The target is a LysR family transcriptional regulator from Pseudomonadota, possibly a single domain of it.

Target sequence: MKPGESATETVLVDRERTIGFMGEAGRVYSTPSMVSDVEYACLRLIQKHLPEGQSSVGGHVAVDHLAPTPLGARVRISVTVTAVDGRRVTLDARVHDAIELVGSGTHVRHVVDIARQIRRIEDKSRRLAEGDV

Starting binder sequence: SEEYRADLSPEELRELAAILEALGLPAPEPTEESASAVFSFDPLGPGIAIQSQRSGRFLYVSDAGMTDEESRRFRRAARDFVRERAQ

All structures and outcomes here are computed rather than measured, with each edit's effect inferred from how a prediction model rates the interface.

What does Q51Y do in the binder's third strand? It is predicted to bind worse than the starting design. The binder's Gln51 hydrogen-bonds to the backbone of target Met1 and rests against target Val84. A bulky ring may fit poorly in this version of the binder, but the variant cannot be placed reliably, so the cause is uncertain.

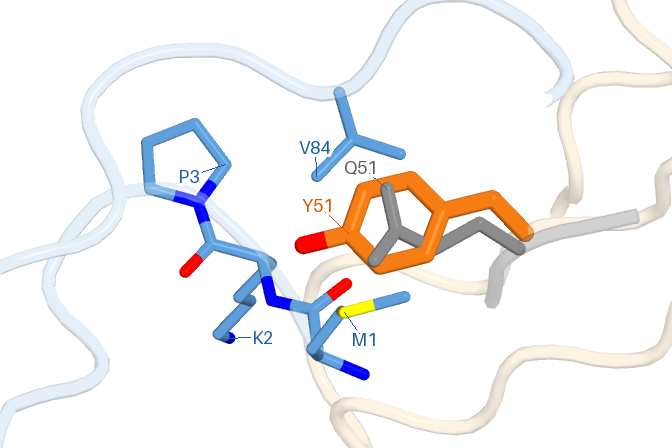
Q51Y laid onto the earlier pose, with the old side chain in gray, the new one in orange, and target Met1, Lys2, Pro3 and Val84 in blue. These views use one predicted model apiece and draw its polar contacts as dashes; a bond that most other predictions lack is treated as absent in the text.

How does the starting design fare with Q51E, Q53E and S62G? Predicted binding is weaker, and no dependable pose emerges. Glutamate lacks the hydrogen-bond donor that Gln51 can offer the backbone of target Met1, while glycine removes the hydroxyl of Ser62, a fourth-strand partner of target Asp113. Either loss could matter, as could the new charge at binder loop position 53, which had no lasting contact.

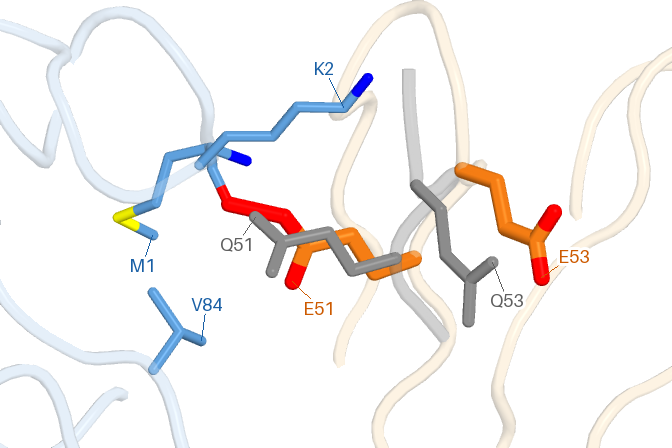
Q51E and Q53E, with target Met1, Lys2 and Val84.

What follows from the loop edit L44N? It is predicted to be damaging. The binder's Leu44 hydrogen-bonds to target Arg116 and Arg120 through its backbone, which asparagine could in principle also do. The old contacts therefore do not explain the result, and the new ones are uncertain.

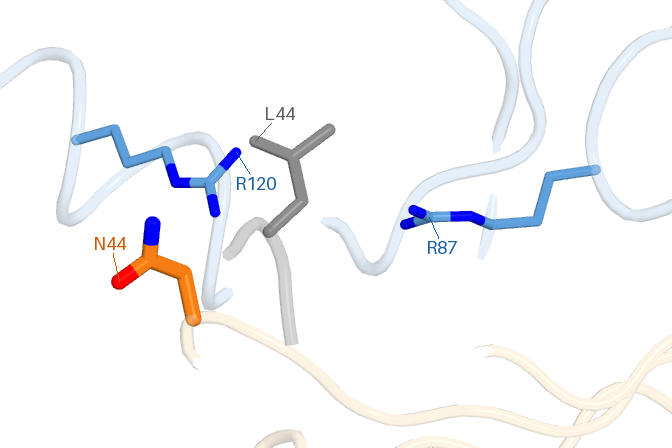
L44N overlaid on the earlier pose, with target Arg87 and Arg120.

What happens when D7T, S34T and Q51L are combined? The variant is less likely to bind than the start, by the model, and has no settled pose. Neither Asp7 in the binder's first strand nor Ser34 in a loop has a steady partner. That casts suspicion on Leu51, whose side chain cannot hydrogen-bond to target Met1, although the trial does not isolate it.

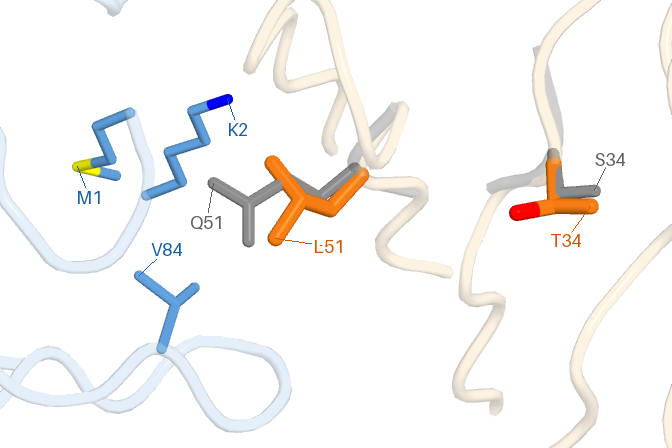
Q51L and S34T on the earlier pose, with target Met1, Lys2 and Val84.

How do A49L, Q51R and A64G affect the starting design? Together they weaken predicted binding. Ala49, on the binder's third strand, lies against target Gly86, where leucine may be too large. Arginine replaces Gln51 with a longer, charged side chain, and glycine removes the methyl group of loop residue Ala64, which touches target Asp113. Without a reliable pose, each remains a possible cause.

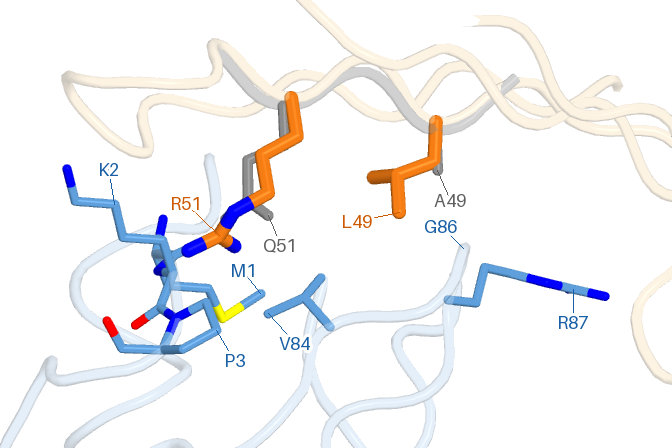
Q51R and A49L on the earlier pose, with target residues including Met1, Val84, Gly86 and Arg87.

What is the effect of R54M, G56I and Y60K? This design is predicted to bind worse, and its placement is uncertain. The binder's loop residue Arg54 and fourth-strand Gly56 use their backbones to bond with target Lys2 and Met1, respectively, and a branched isoleucine might distort that pairing. Lysine also removes the ring of binder Tyr60, which lies across target Gln54, Arg87 and Val111.

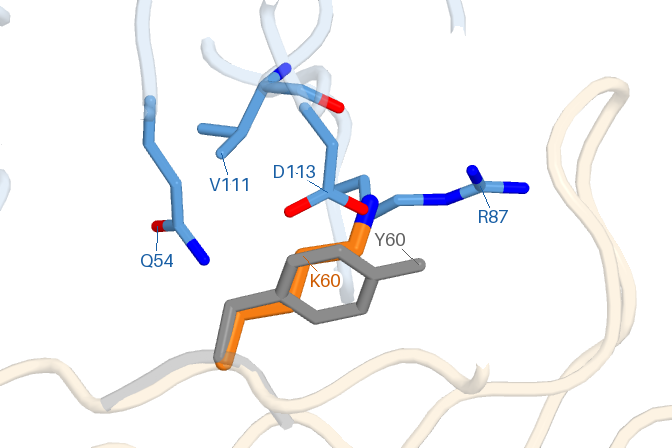
Y60K on the earlier pose, with target Gln54, Arg87, Val111 and Asp113.

What does D63E do in the loop after the binder's fourth strand? Predicted binding is weaker than at the start. Asp63 forms a salt bridge with target Arg116, and glutamate keeps the charge while adding a methylene group. Reach or loop geometry may therefore matter as well as charge, though there is no trustworthy pose to confirm it.

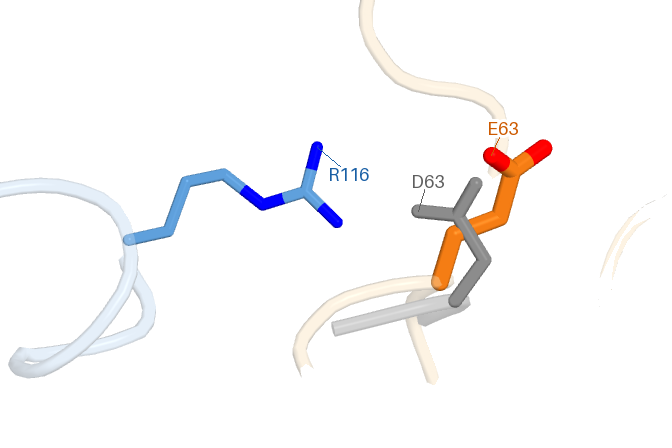
D63E laid onto the earlier pose, with target Arg116.

How does S40Y, in the second strand, change the design? It is predicted to bind far better and becomes the running best. The binder's Ser40 has no steady contact, whereas Tyr40 lies against target Arg87 and hydrogen-bonds to its backbone. Tyrosine apparently spans a gap that serine cannot, supplying both a packing surface and a hydroxyl at the right distance. As the only edit, it can take the credit.

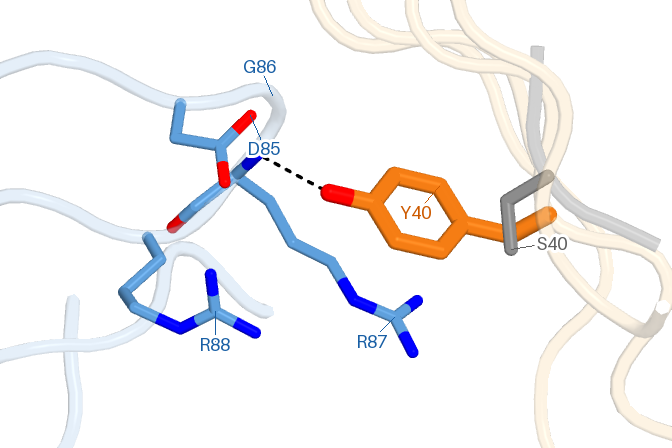
S40Y, with target Asp85, Gly86, Arg87 and Arg88.

With Tyr40 carried forward, what do L44D, Q51Y and Q53P do? Predicted binding is far weaker, with no clear pose. The binder's Leu44 now only grazes target Arg116 and Gln53 has no regular partner, while Gln51 still holds target Met1 and Val84. A ring at 51 and a rigid proline at 53 may be awkward in this particular sequence, but the contacts do not identify a cause.

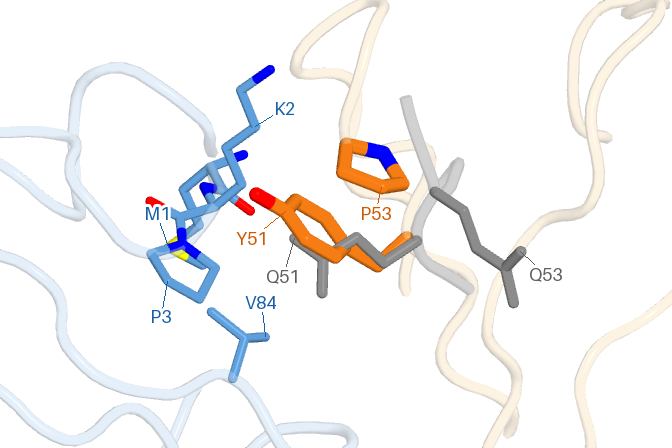
Q51Y and Q53P on the earlier pose, with target Met1, Lys2, Pro3 and Val84.

What comes of R5L, Y40F and L44I? The set is predicted to be severely damaging, and the binder cannot be positioned with confidence. Leucine cannot keep the salt bridge between first-strand Arg5 and target Asp85, and phenylalanine lacks the hydroxyl that Tyr40 offers the backbone of target Arg87. These polar losses seem likelier causes than the modest change at binder position 44.

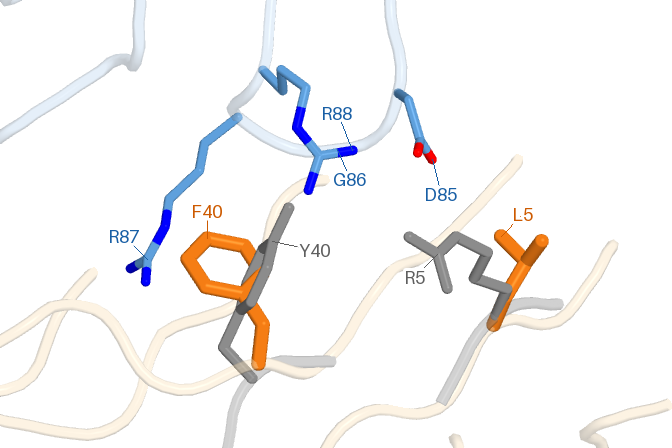
Y40F and R5L on the earlier pose, with target Asp85, Gly86, Arg87 and Arg88.

How does the running best respond to D42L, L44Y and G56T? It becomes much less likely to bind, by the model. The binder's second-strand Asp42 and loop Leu44 only brush target Arg87 and Arg116, respectively, yet removing an acid near these arginines could be costly. Threonine might also disturb the backbone bond between binder Gly56 and target Met1. No reliable pose separates these possibilities.

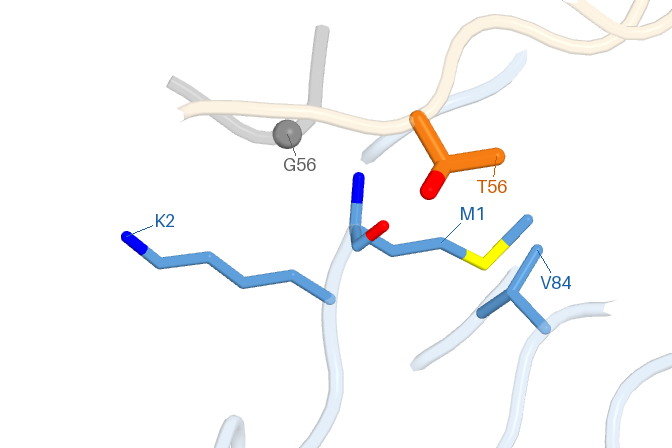
G56T overlaid on the earlier pose, with target Met1, Lys2 and Val84.

What does L44D do by itself? It is predicted to be tolerated, with about the same result as the running best, and is not carried forward. Where Leu44 made glancing contact, Asp44 bonds through its backbone to target Arg116 and settles against target Arg120 in a salt bridge. A new salt bridge need not bring a net gain, perhaps because both charges must give up some contact with water.

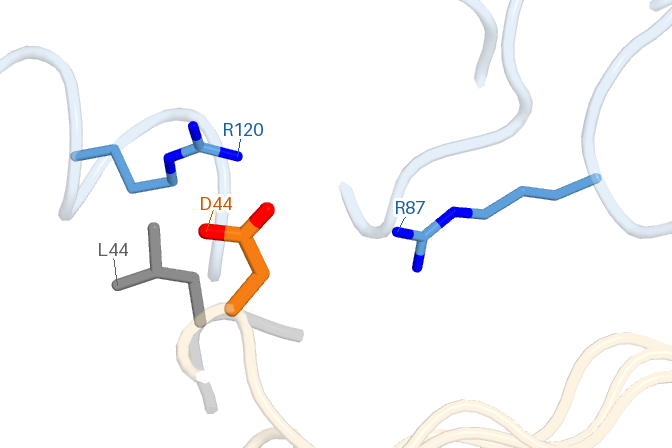
L44D, with target Arg87 and Arg120.

What about Y40R, G56N and Y60F together? The variant is predicted to bind far worse, and its pose is unresolved. Arginine at binder position 40 would put a positive charge beside target Arg87, and Phe60 lacks the hydroxyl that bonds to that same residue. Asparagine also adds bulk where binder Gly56 pairs with target Met1. Any of these could contribute.

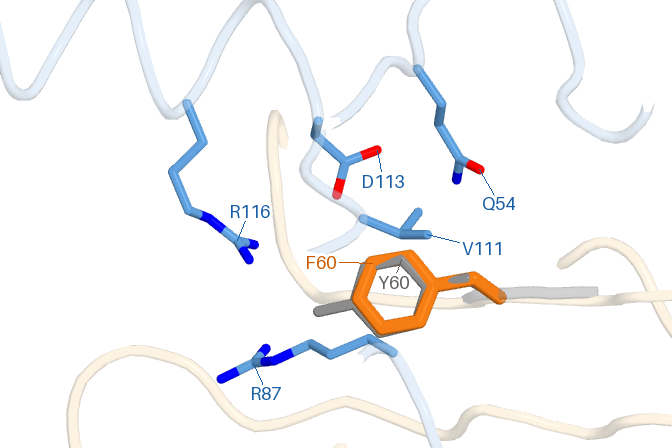
Y60F on the earlier pose, with target Gln54, Arg87, Val111, Asp113 and Arg116.

How do L44D, Q51Y and D68E compare with the running best? Predicted binding is far stronger, and all three edits are carried forward. The binder's Asp44 forms a salt bridge with target Arg87. Tyr51 gives up glutamine's bond to target Met1, lies along target Val84, Asp85 and Gly86, and hydrogen-bonds to the Gly86 backbone. Position 68, in the binder's second helix, has no steady contact before or after.

Elsewhere, binder Asp42 gains a salt bridge and Gly45 a backbone bond to target Arg116, binder Gln53 bonds to the backbone of target Val84, and binder Tyr60 loses its bond to target Arg87. Since L44D alone was neutral and Q51Y appeared only in poorer variants before, the gain probably depends on the combination and on this wider rearrangement.

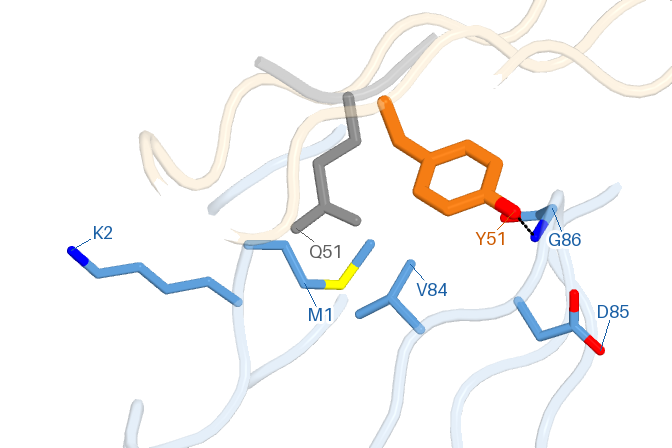
Q51Y, with target Met1, Lys2, Val84, Asp85 and Gly86.

What do P46M, G56N and Y60H do to this design? They are predicted to be highly damaging and leave no dependable pose. Pro46, in the binder's third strand, makes a backbone bond to target Arg116, and Gly56 makes one to target Met1. Histidine offers a smaller, more polar ring than Tyr60 to target Gln54, Arg87 and Val111. Disruption of the fourth strand is plausible, but no edit is tested alone.

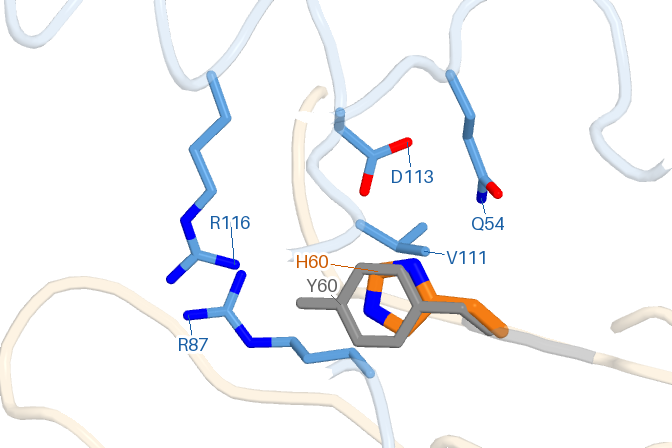
Y60H on the earlier pose, with target Gln54, Arg87, Val111, Asp113 and Arg116.

What results from D42E, Y51F and D63T? By the model, binding is much less likely, and the placement is uncertain. The binder's Asp42 and Asp63 both form salt bridges with target Arg116, and these edits lengthen one acid and remove the other. Phe51 also loses the hydroxyl that reaches the backbone of target Gly86. Small chemical changes may thus undo several polar contacts at once.

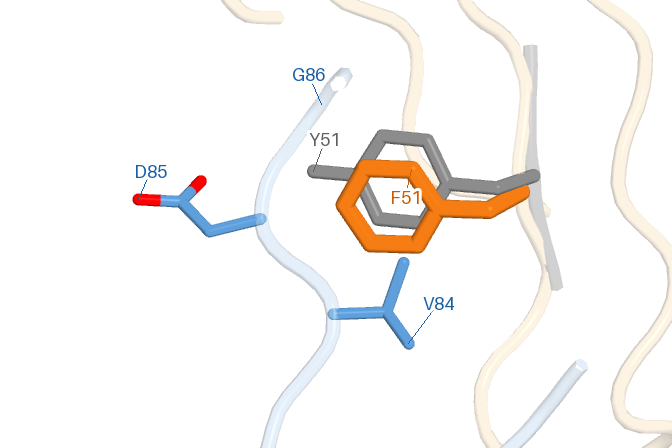
Y51F laid onto the earlier pose, with target Val84, Asp85 and Gly86.

How does the design fare with P46A, Q53P and R75M? The combination is predicted to be advantageous and becomes the running best. The binder's Ala46 only skims target Arg116, losing proline's backbone bond. Pro53 lightly touches target Lys2 and Pro3, giving up glutamine's packing on Pro3 and its bond to target Val84. Position 75, in the binder's second helix, remains without a steady partner.

Binder Tyr51 gains a bond to the backbone of target Met1 but leaves target Asp85, and binder Tyr60 regains its bond to target Arg87. Meanwhile, binder Asp42 and Gly45 lose their links to target Arg116. This mixed exchange does not clearly explain the gain. Q53P also appeared in a much poorer variant earlier, so the accompanying sequence evidently matters.

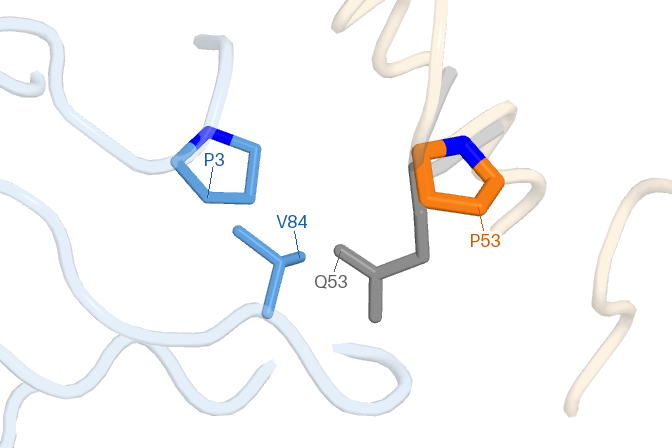
Q53P, with target Pro3 and Val84.

What happens with R5Q, Y40F and S62G? Predicted binding is far weaker, so the running best stands. The edits remove the charge that binder Arg5 presents to target Asp85, and the hydroxyls that binder Tyr40 and Ser62 present to target Arg87 and Asp113. Both variants containing Y40F fare poorly, but both also replace Arg5 and lack a reliable pose, so the hydroxyl's own value remains unproven.

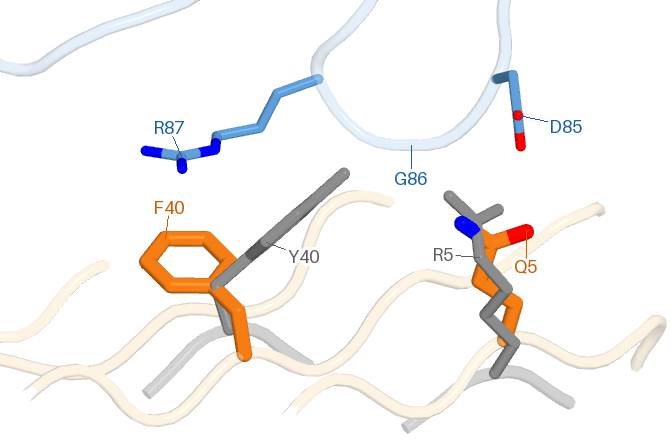
Y40F and R5Q on the earlier pose, with target Asp85, Gly86 and Arg87.

The best design overall carries S40Y, L44D, P46A, Q51Y, Q53P, D68E and R75M. It is predicted to bind far better than the start, with a confidently modelled interface.

Final binder sequence: SEEYRADLSPEELRELAAILEALGLPAPEPTEESASAVFYFDPDGAGIAIYSPRSGRFLYVSDAGMTEEESRRFMRAARDFVRERAQ

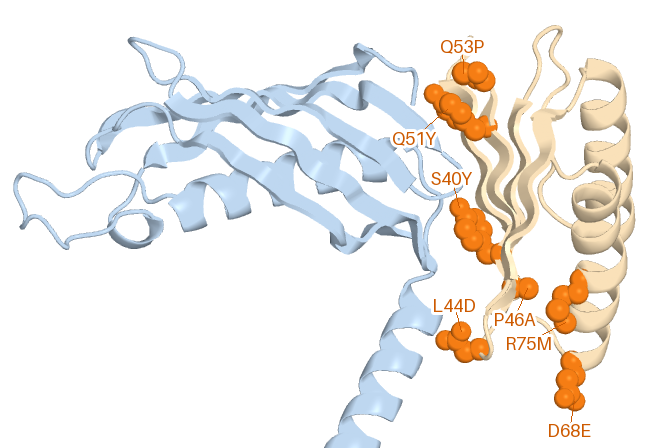
The whole final complex, with the target in pale blue, the binder in pale orange and the side chains that differ from the start as orange spheres.

The predictions favor a binder that covers the target's Val84 to Arg87 stretch with rings that can also hydrogen-bond. Tyrosine at binder position 40 has the clearest support, while tyrosine at 51 is favored only in combination with other edits. Binder Tyr60 covers target Gln54, Arg87 and Val111, and binder Phe58 meets the hydrophobic target residues Met1, Leu50, Val84 and Val111. Compact residues sit where the chains come close, with binder Val38 and Ala49 against target Gly86 and binder Gly56 paired with target Met1.

Around this core, the favored design matches charges and polar groups. Binder Arg5 faces target Asp85, Ser62 bonds to target Asp113, Asp63 pairs with target Arg116, and Asp42 and Asp44 pair with target Arg120. The predictions argue against lengthening Asp63 or placing asparagine at 44, each tested alone in the starting design. With less certainty, because the edits came in groups, they also argue against enlarging Gly56, replacing Arg5 or Ser62, and stripping the hydroxyls from the interface tyrosines.